Q: What is the target, and where does the binder sit?

A: It is a bacterial zinc ribbon domain-containing protein, or possibly one domain of it. A 94-residue minibinder covers a mostly helical site, rich in hydrophobic and aromatic side chains, with a few basic ones. Every structure and effect here is predicted; none comes from measurement.

Q: The target sequence is: METCPTCHAALKGEIRCRRCKTDLSRAADTASKAESHRLAAVEAYRSGRYEEMRRHAGRSFSLQRTPKNTPLFACAALLCGDYGLAVKLWKLHTGVRPTDKPFAPKKFPPQSQFP

The starting binder, our initial reference, is: MNAFEALMERARRYGLSPEGRAALRAFYDAGERPISPEELERAERRVERREARGERPDFPERLLRAETPEELGLIFLDVLVFILIRHRRRLRRQ

Structure prediction before any mutation:
């Protein structure tokens, strides 16, 4: 968590916002739990327990979506054969960025895709 | 035969479900560029070597270090190849 959700001041690694004095210990707890689950997913992968990996990666993702845990969850989904979930997570990770770009490319449907 | 058609033929041969093959197509199309046959062969060799040694590929570490969509796409190609090799091995044990 880099900014206070109440006043948007930079937190600089602190749990209490210096500007508005809001205690952010619940948000820090959630981030810590998300990281613990991400690491547990990595450990489950190393042991070949892919459904366990998926559960931990999914929990990490639902607690706090991050650039680190989204592709891990997609990887876990692939390994478990949940290809629909994997595609959704891939599109979310790559397609939410400014790759939903200015509308100019959509004015010309790609002719090579419609022979 | 281009590399995507080769990947799909492997998927059919190794028993990936129709749902899995449709998702594989969607996943490949989202990768923004076609893979070359050489890239597919390199991915197969990387995965086969680790499997022969009883080692798991280091996907979580590579995913953590990936900085570009291209790097991420190559890692996921290796994941797909890993899945297909597992399907091939399951088939041969039956």
């Amino acid at each position: 968590m880099e900014t206070c959700p109440t006043c948007h001041a930079a937190l600089k690694g602190e749990i209490r916002c210096r500007r508005c004095k809001t205690d952010l210990s619940r948000a820090a707890d959630t981030a810590s739990k998300a990281e613990s689950h991400r690491l547990a997913a990595v450990e489950a992968y190393r042991s070949g327990r892919y459904e366990e990996m998926r559960r931990h990666a999914g929990r990490s993702f639902s607690l706090q979506r991050t650039p680190k845990n989204t592709p891990l969850f997609a990887c876990a989904a692939l390994l478990c054969g949940d290809y629909g979930l994997a595609v959704k997570l891939w599109k979310l990770h790559t397609g939410v960025r400014p790759t939903d770009k200015p509308f100019a490319p959509k004015k010309f449907p790609p002719q090579s895709q419609f022979p | 035969m281009n590399a995507f058609e080769a990947l799909m033929e492997r998927a059919r041969r190794y028993g990936l479900s129709p749902e899995g093959r449709a998702a594989l197509r969607a996943f490949y199309d989202a990768g923004e560029r076609p893979i070359s046959p050489e890239e597919l062969e390199r991915a197969e060799r990387r995965v086969e070597r680790r499997e022969a040694r009883g080692e798991r590929p280091d996907f979580p570490e590579r995913l953590l270090r990936a900085e570009t969509p291209e790097e991420l796409g190559l890692i996921f190609l290796d994941v797909l190849v890993f899945i297909l090799i597992r399907h091939r091995r399951r088939l041969r044990r039956q």

What does P60A do to this binder?

A: Predicted affinity falls sharply. P60, in helix 4, rests against the target's V42, Y45 and L72, and with alanine there the binder has no reliable placement. The proline ring probably supplies both a close fit and backbone rigidity.

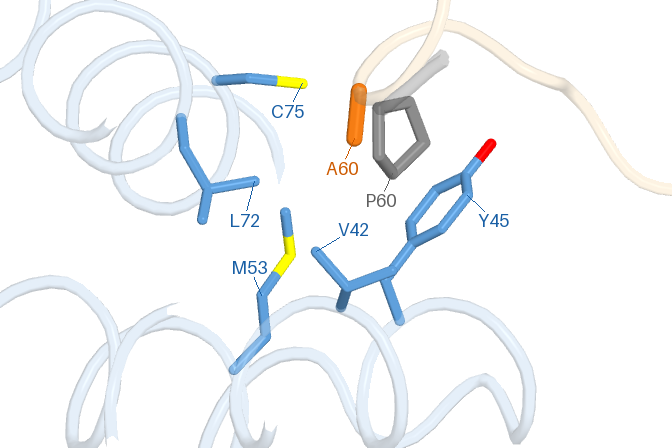
P60A is shown with the old side chain gray, the new one orange, and target residues including V42, Y45 and L72 blue. These views use one predicted model apiece and draw its polar contacts as dashes; some don't hold up in repeat predictions, and the text doesn't count them.

Q: What about L72T, in the binder's helix 5?

A: Predicted binding is essentially unchanged, so the reference stays. Threonine keeps leucine's contact with target W90 and adds H93, suggesting that a smaller, more polar residue is tolerated here.

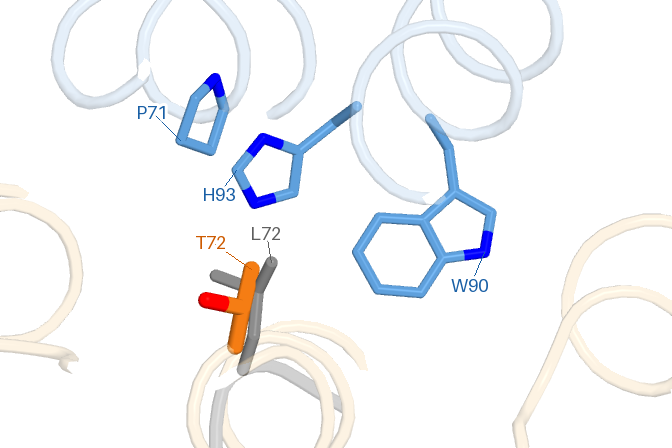
L72T is shown with target P71, W90 and H93.

Q: How do F27L, L64E and L80P fare together?

A: Predicted binding is greatly reduced. L27 still meets target L78, V87 and W90, and E64 adds a salt bridge to its existing contact with target K68. P80, however, only grazes target L78, where leucine packs. Proline may disrupt helix 5, though this design cannot separate the three changes.

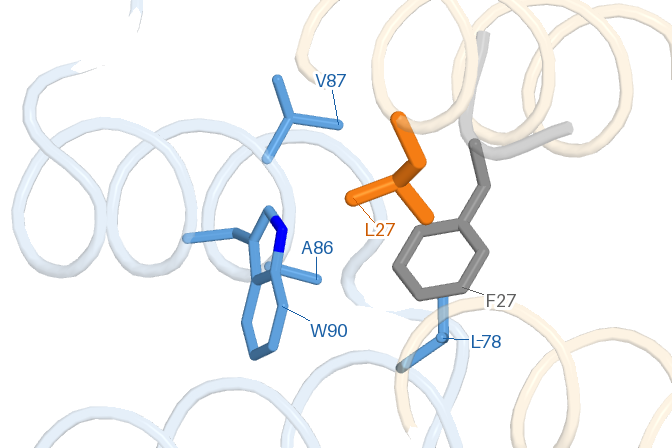
F27L is shown with target L78, A86, V87 and W90.

Q: And V79L?

A: Predicted affinity falls steeply. Both side chains reach from helix 5 to target C75, L78 and L79, but with leucine the binder shifts position. The patch seems to lack room for the extra carbon.

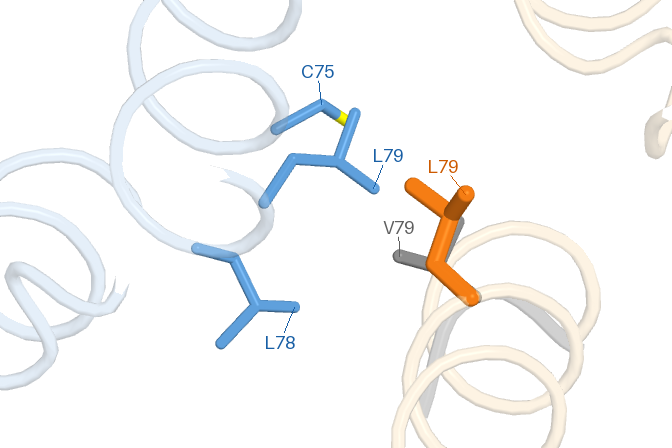
V79L is shown with target C75, L78 and L79, the old binder overlaid on the new pose.

Q: What happens with L63K, L64Y and L80I?

A: There is a large fall in predicted affinity, and no dependable complex emerges. In the reference, L63 touches target P71, L72 and C75, while L64 meets target K68 and L80 meets target L78. Putting lysine's charge into a nonpolar patch is a plausible cause, but it is not isolated.

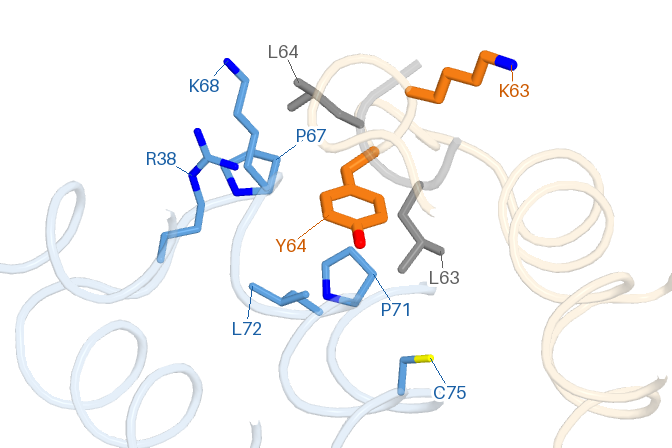
L64Y and L63K are shown with target residues including K68, P71, L72 and C75.

Q: What about A23R, F76Y and R86M?

A: Predicted binding is strongly reduced, and the binder's placement becomes uncertain. Originally A23 touches target Y83, R86 touches target Y50, and F76 nestles among target P71, A74, C75, L78 and W90. A buried hydroxyl at 76 or crowding at 23 could be responsible.

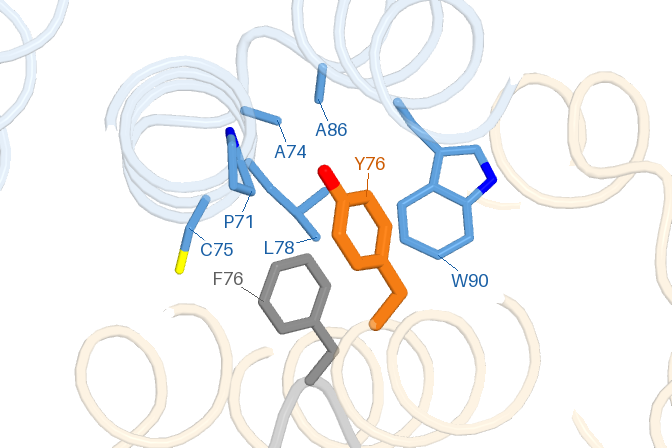
F76Y is shown with target residues including P71, C75, L78 and W90.

Q: What does R50A do, in helix 3?

A: Predicted affinity rises, and this design becomes the reference. Neither side chain has a lasting target contact. Elsewhere, binder L72 gains target P71, and R86 hydrogen-bonds to the backbone of target L79. E61 loses its salt bridge to target R46, and F82 leaves target Y50. These exchanges do not clearly explain the gain.

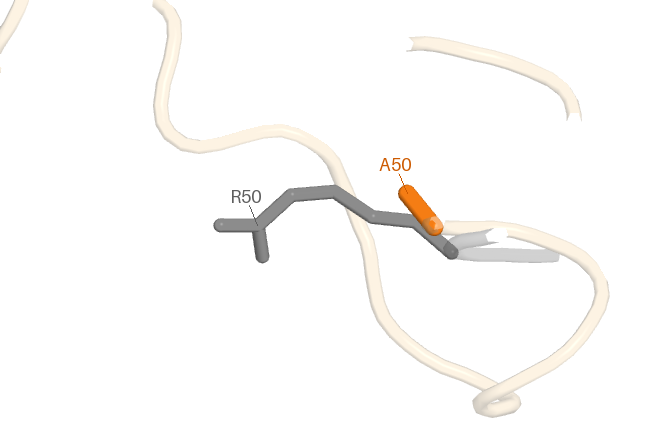
R50A is shown with no target residue near enough to draw.

Q: And adding P37D, P69L and G73A?

A: Predicted binding is improved, and all three join R50A in the reference. P69 and G73 only brush target W90, whereas L69 rests on target T94 and A73 on W90. Binder L80 also gains target Y83, although a few contacts elsewhere disappear. Position 37 stays off the interface. Closer packing and alanine's preference for helices may help, but no single change can be credited.

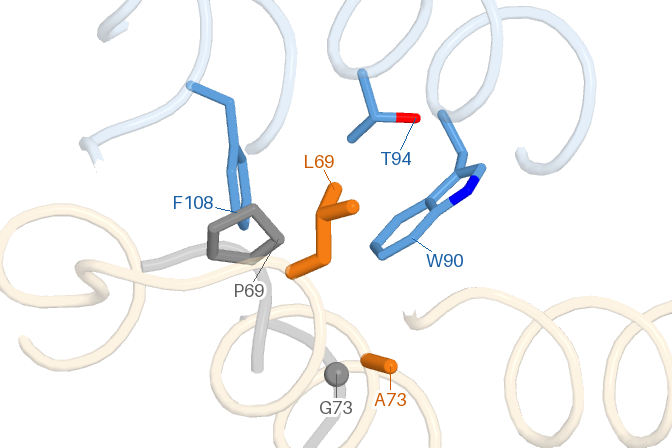
P69L and G73A are shown with target W90, T94 and F108, the old binder overlaid on the new pose.

Q: How does E71D compare with that reference?

A: Predicted binding stays about level, and the change is not kept. Neither acidic side chain engages the target steadily from this helix 5 position.

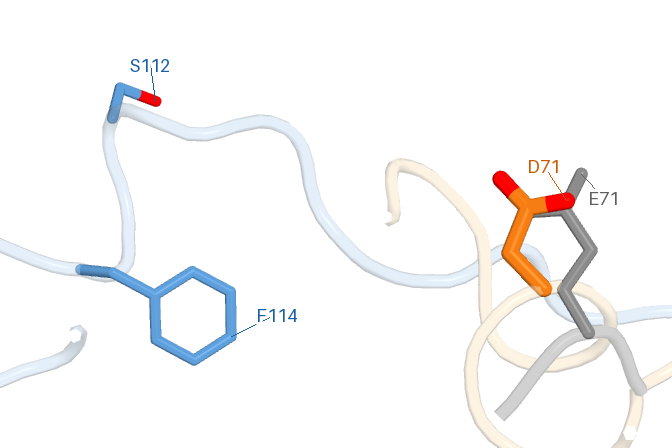
E71D is shown with target S112 and F114.

Q: What about R56Q, L69M and A73I?

A: They leave predicted binding much the same, and the reference stands. Like arginine, Q56 lies against target Y45 and hydrogen-bonds to Y50, while its bond to the target backbone moves from R46 to Y45. M69 trades target T94 for W90, and I73 keeps W90. Similar contacts appear to substitute for one another.

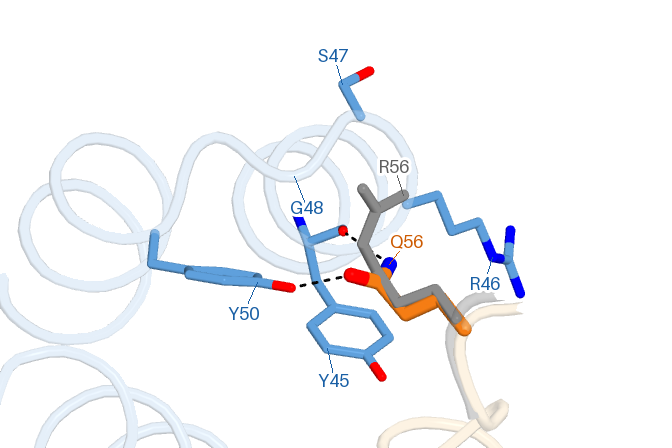
R56Q is shown with target residues including Y45, R46 and Y50.

Q: And E71Q?

A: Predicted binding is effectively unchanged, so glutamate stays. Glutamine also lacks a steady target contact, suggesting that charge matters little here.

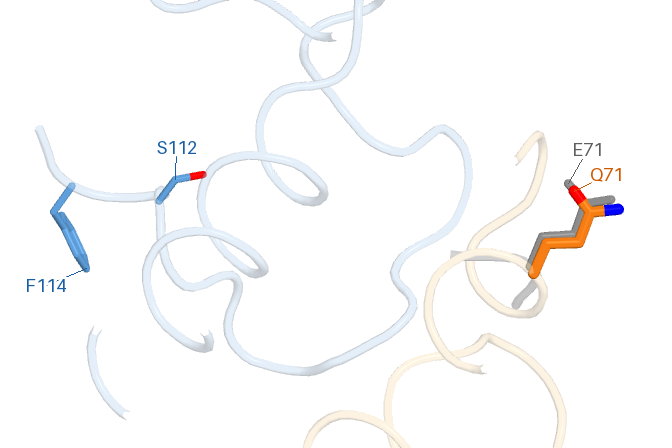
E71Q is shown with target S112 and F114.

Q: What does P57I do?

A: Predicted affinity holds roughly steady, and proline is retained. This loop position hydrogen-bonds to target Y45 through its backbone, which isoleucine does too. Binder R56 gains packing against target R46, while V79 loses target C75.

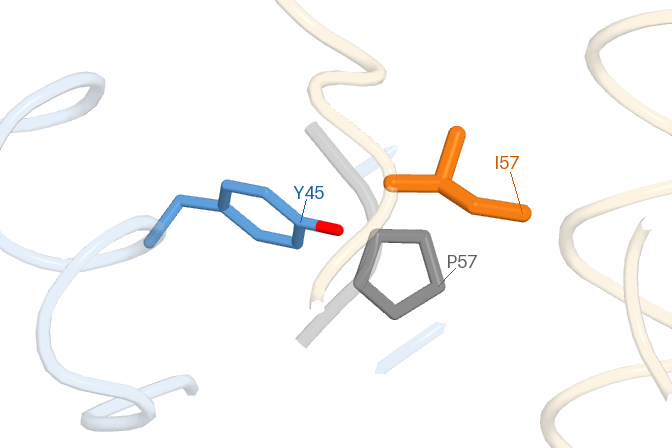
P57I is shown with target Y45.

Q: How about E67L?

A: Predicted affinity falls markedly, and the change is dropped. Neither residue at this loop position makes a persistent target contact, so the contacts leave the loss unexplained.

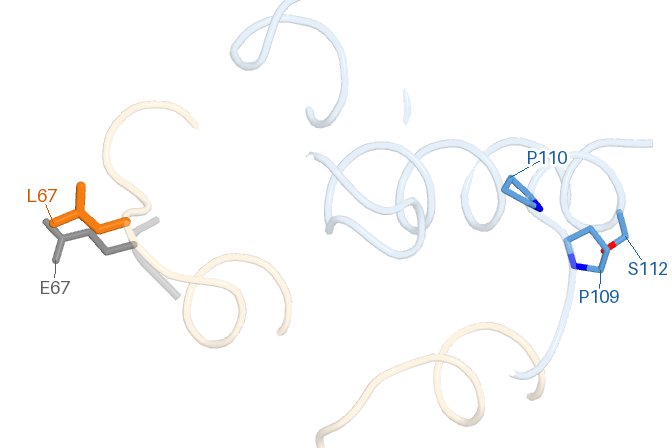
E67L is shown with target P109, P110 and S112.

Q: And L64W, in helix 4?

A: Predicted binding is about the same, so leucine remains. Tryptophan keeps target K68 and reaches R38, while the binder backbone at 64 and 66 gains hydrogen bonds to K68. Extra contacts need not raise predicted affinity.

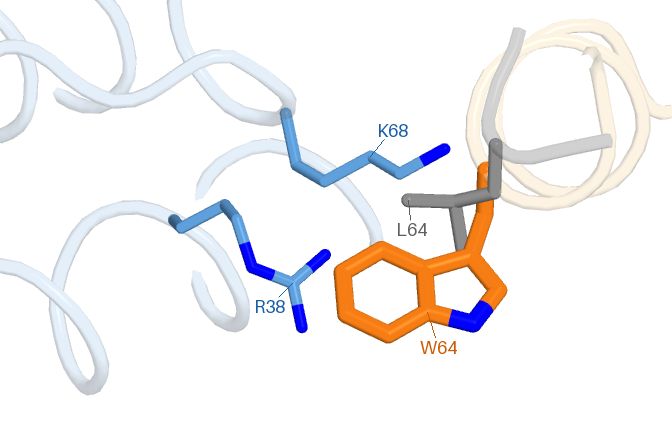
L64W is shown with target R38 and K68.

Q: What happens with L80M?

A: Predicted affinity hardly moves, and the reference holds. Methionine keeps leucine's contact with target Y83 and adds L78, but binder A23 loses Y83, which may offset the addition.

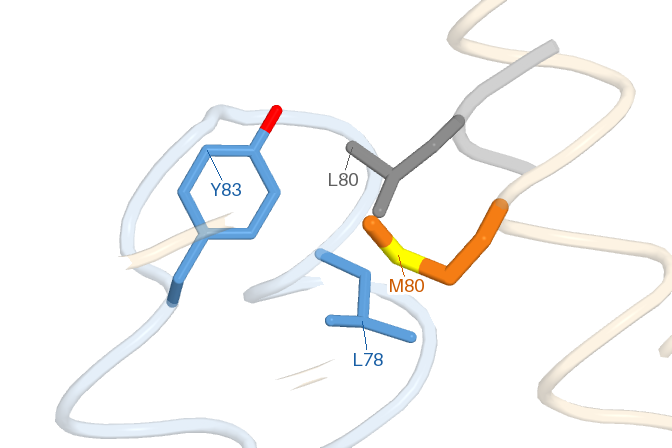
L80M is shown with target L78 and Y83.

Q: What about E67A?

A: Predicted binding is practically unchanged, and the change is not adopted. Alanine, like glutamate, has no stable target contact. Losing the charge therefore seems insufficient to explain E67L; leucine's bulk or hydrophobicity may matter instead.

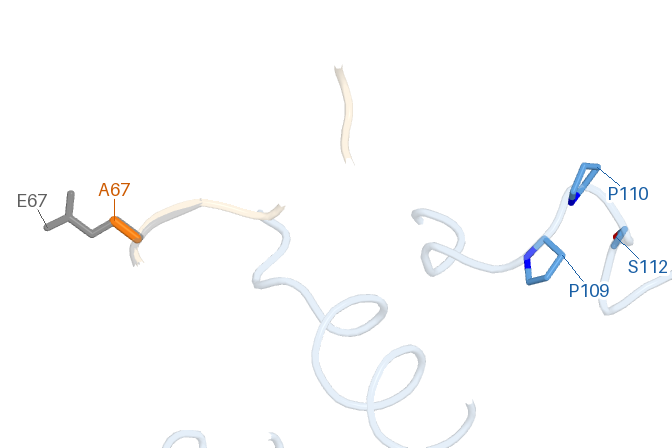
E67A is shown with target P109, P110 and S112.

Q: And L16I, L64A and E70D together?

A: Predicted binding remains comparable, and none is carried forward. Position 16 loosens its contact with target Y83, A64 lets go of target K68, and position 70 stays off the interface. New contacts from binder F27 to target V87, and from R56 to target Y45 and G48, may compensate.

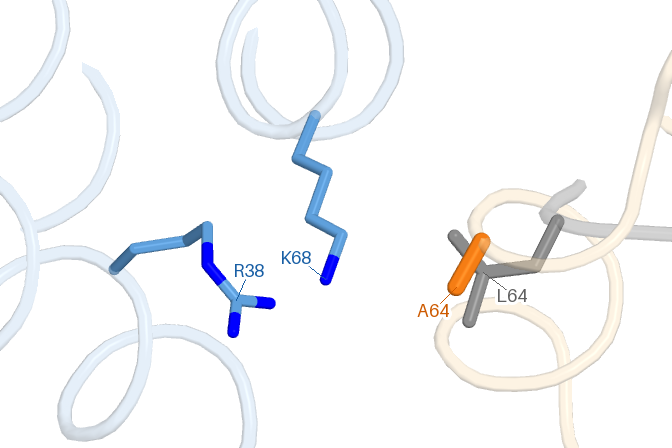
L64A is shown with target R38 and K68.

Q: Which design is best overall?

A: It is the one carrying P37D, R50A, P69L and G73A. Its predicted binding is greatly improved over the start, and its interface is modelled with confidence.

Its sequence is: MNAFEALMERARRYGLSPEGRAALRAFYDAGERPISDEELERAERRVERAEARGERPDFPERLLRAETLEELALIFLDVLVFILIRHRRRLRRQ

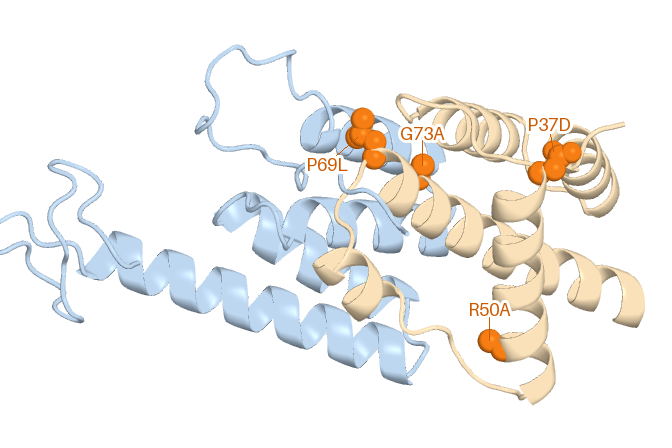
The final complex is shown with the target pale blue, the binder pale orange, and side chains that differ from the start as orange spheres.

Q: What does this target want from a binder?

A: The predictions favor a closely fitted, nonpolar core on helices 4 and 5. The clearest cases are proline at 60, against target V42, Y45 and L72, and valine at 79, against target C75, L78 and L79. Leucine at 63 and phenylalanine at 76 also look worth keeping, though that evidence comes from combined changes.

Around the core, they favor hydrophobic side chains at 69 and 73, facing target T94 and W90, and hydrogen bonds from loop positions 56 and 57 to target Y45 and Y50. Away from the interface, alanine is preferred to arginine at binder position 50. Positions 64, 71 and 72 tolerate some variation.

They argue against alanine at 60 and leucine at 67 or 79. More tentatively, they discourage charge at 63, a hydroxyl at 76, bulk at 23 and proline at 80.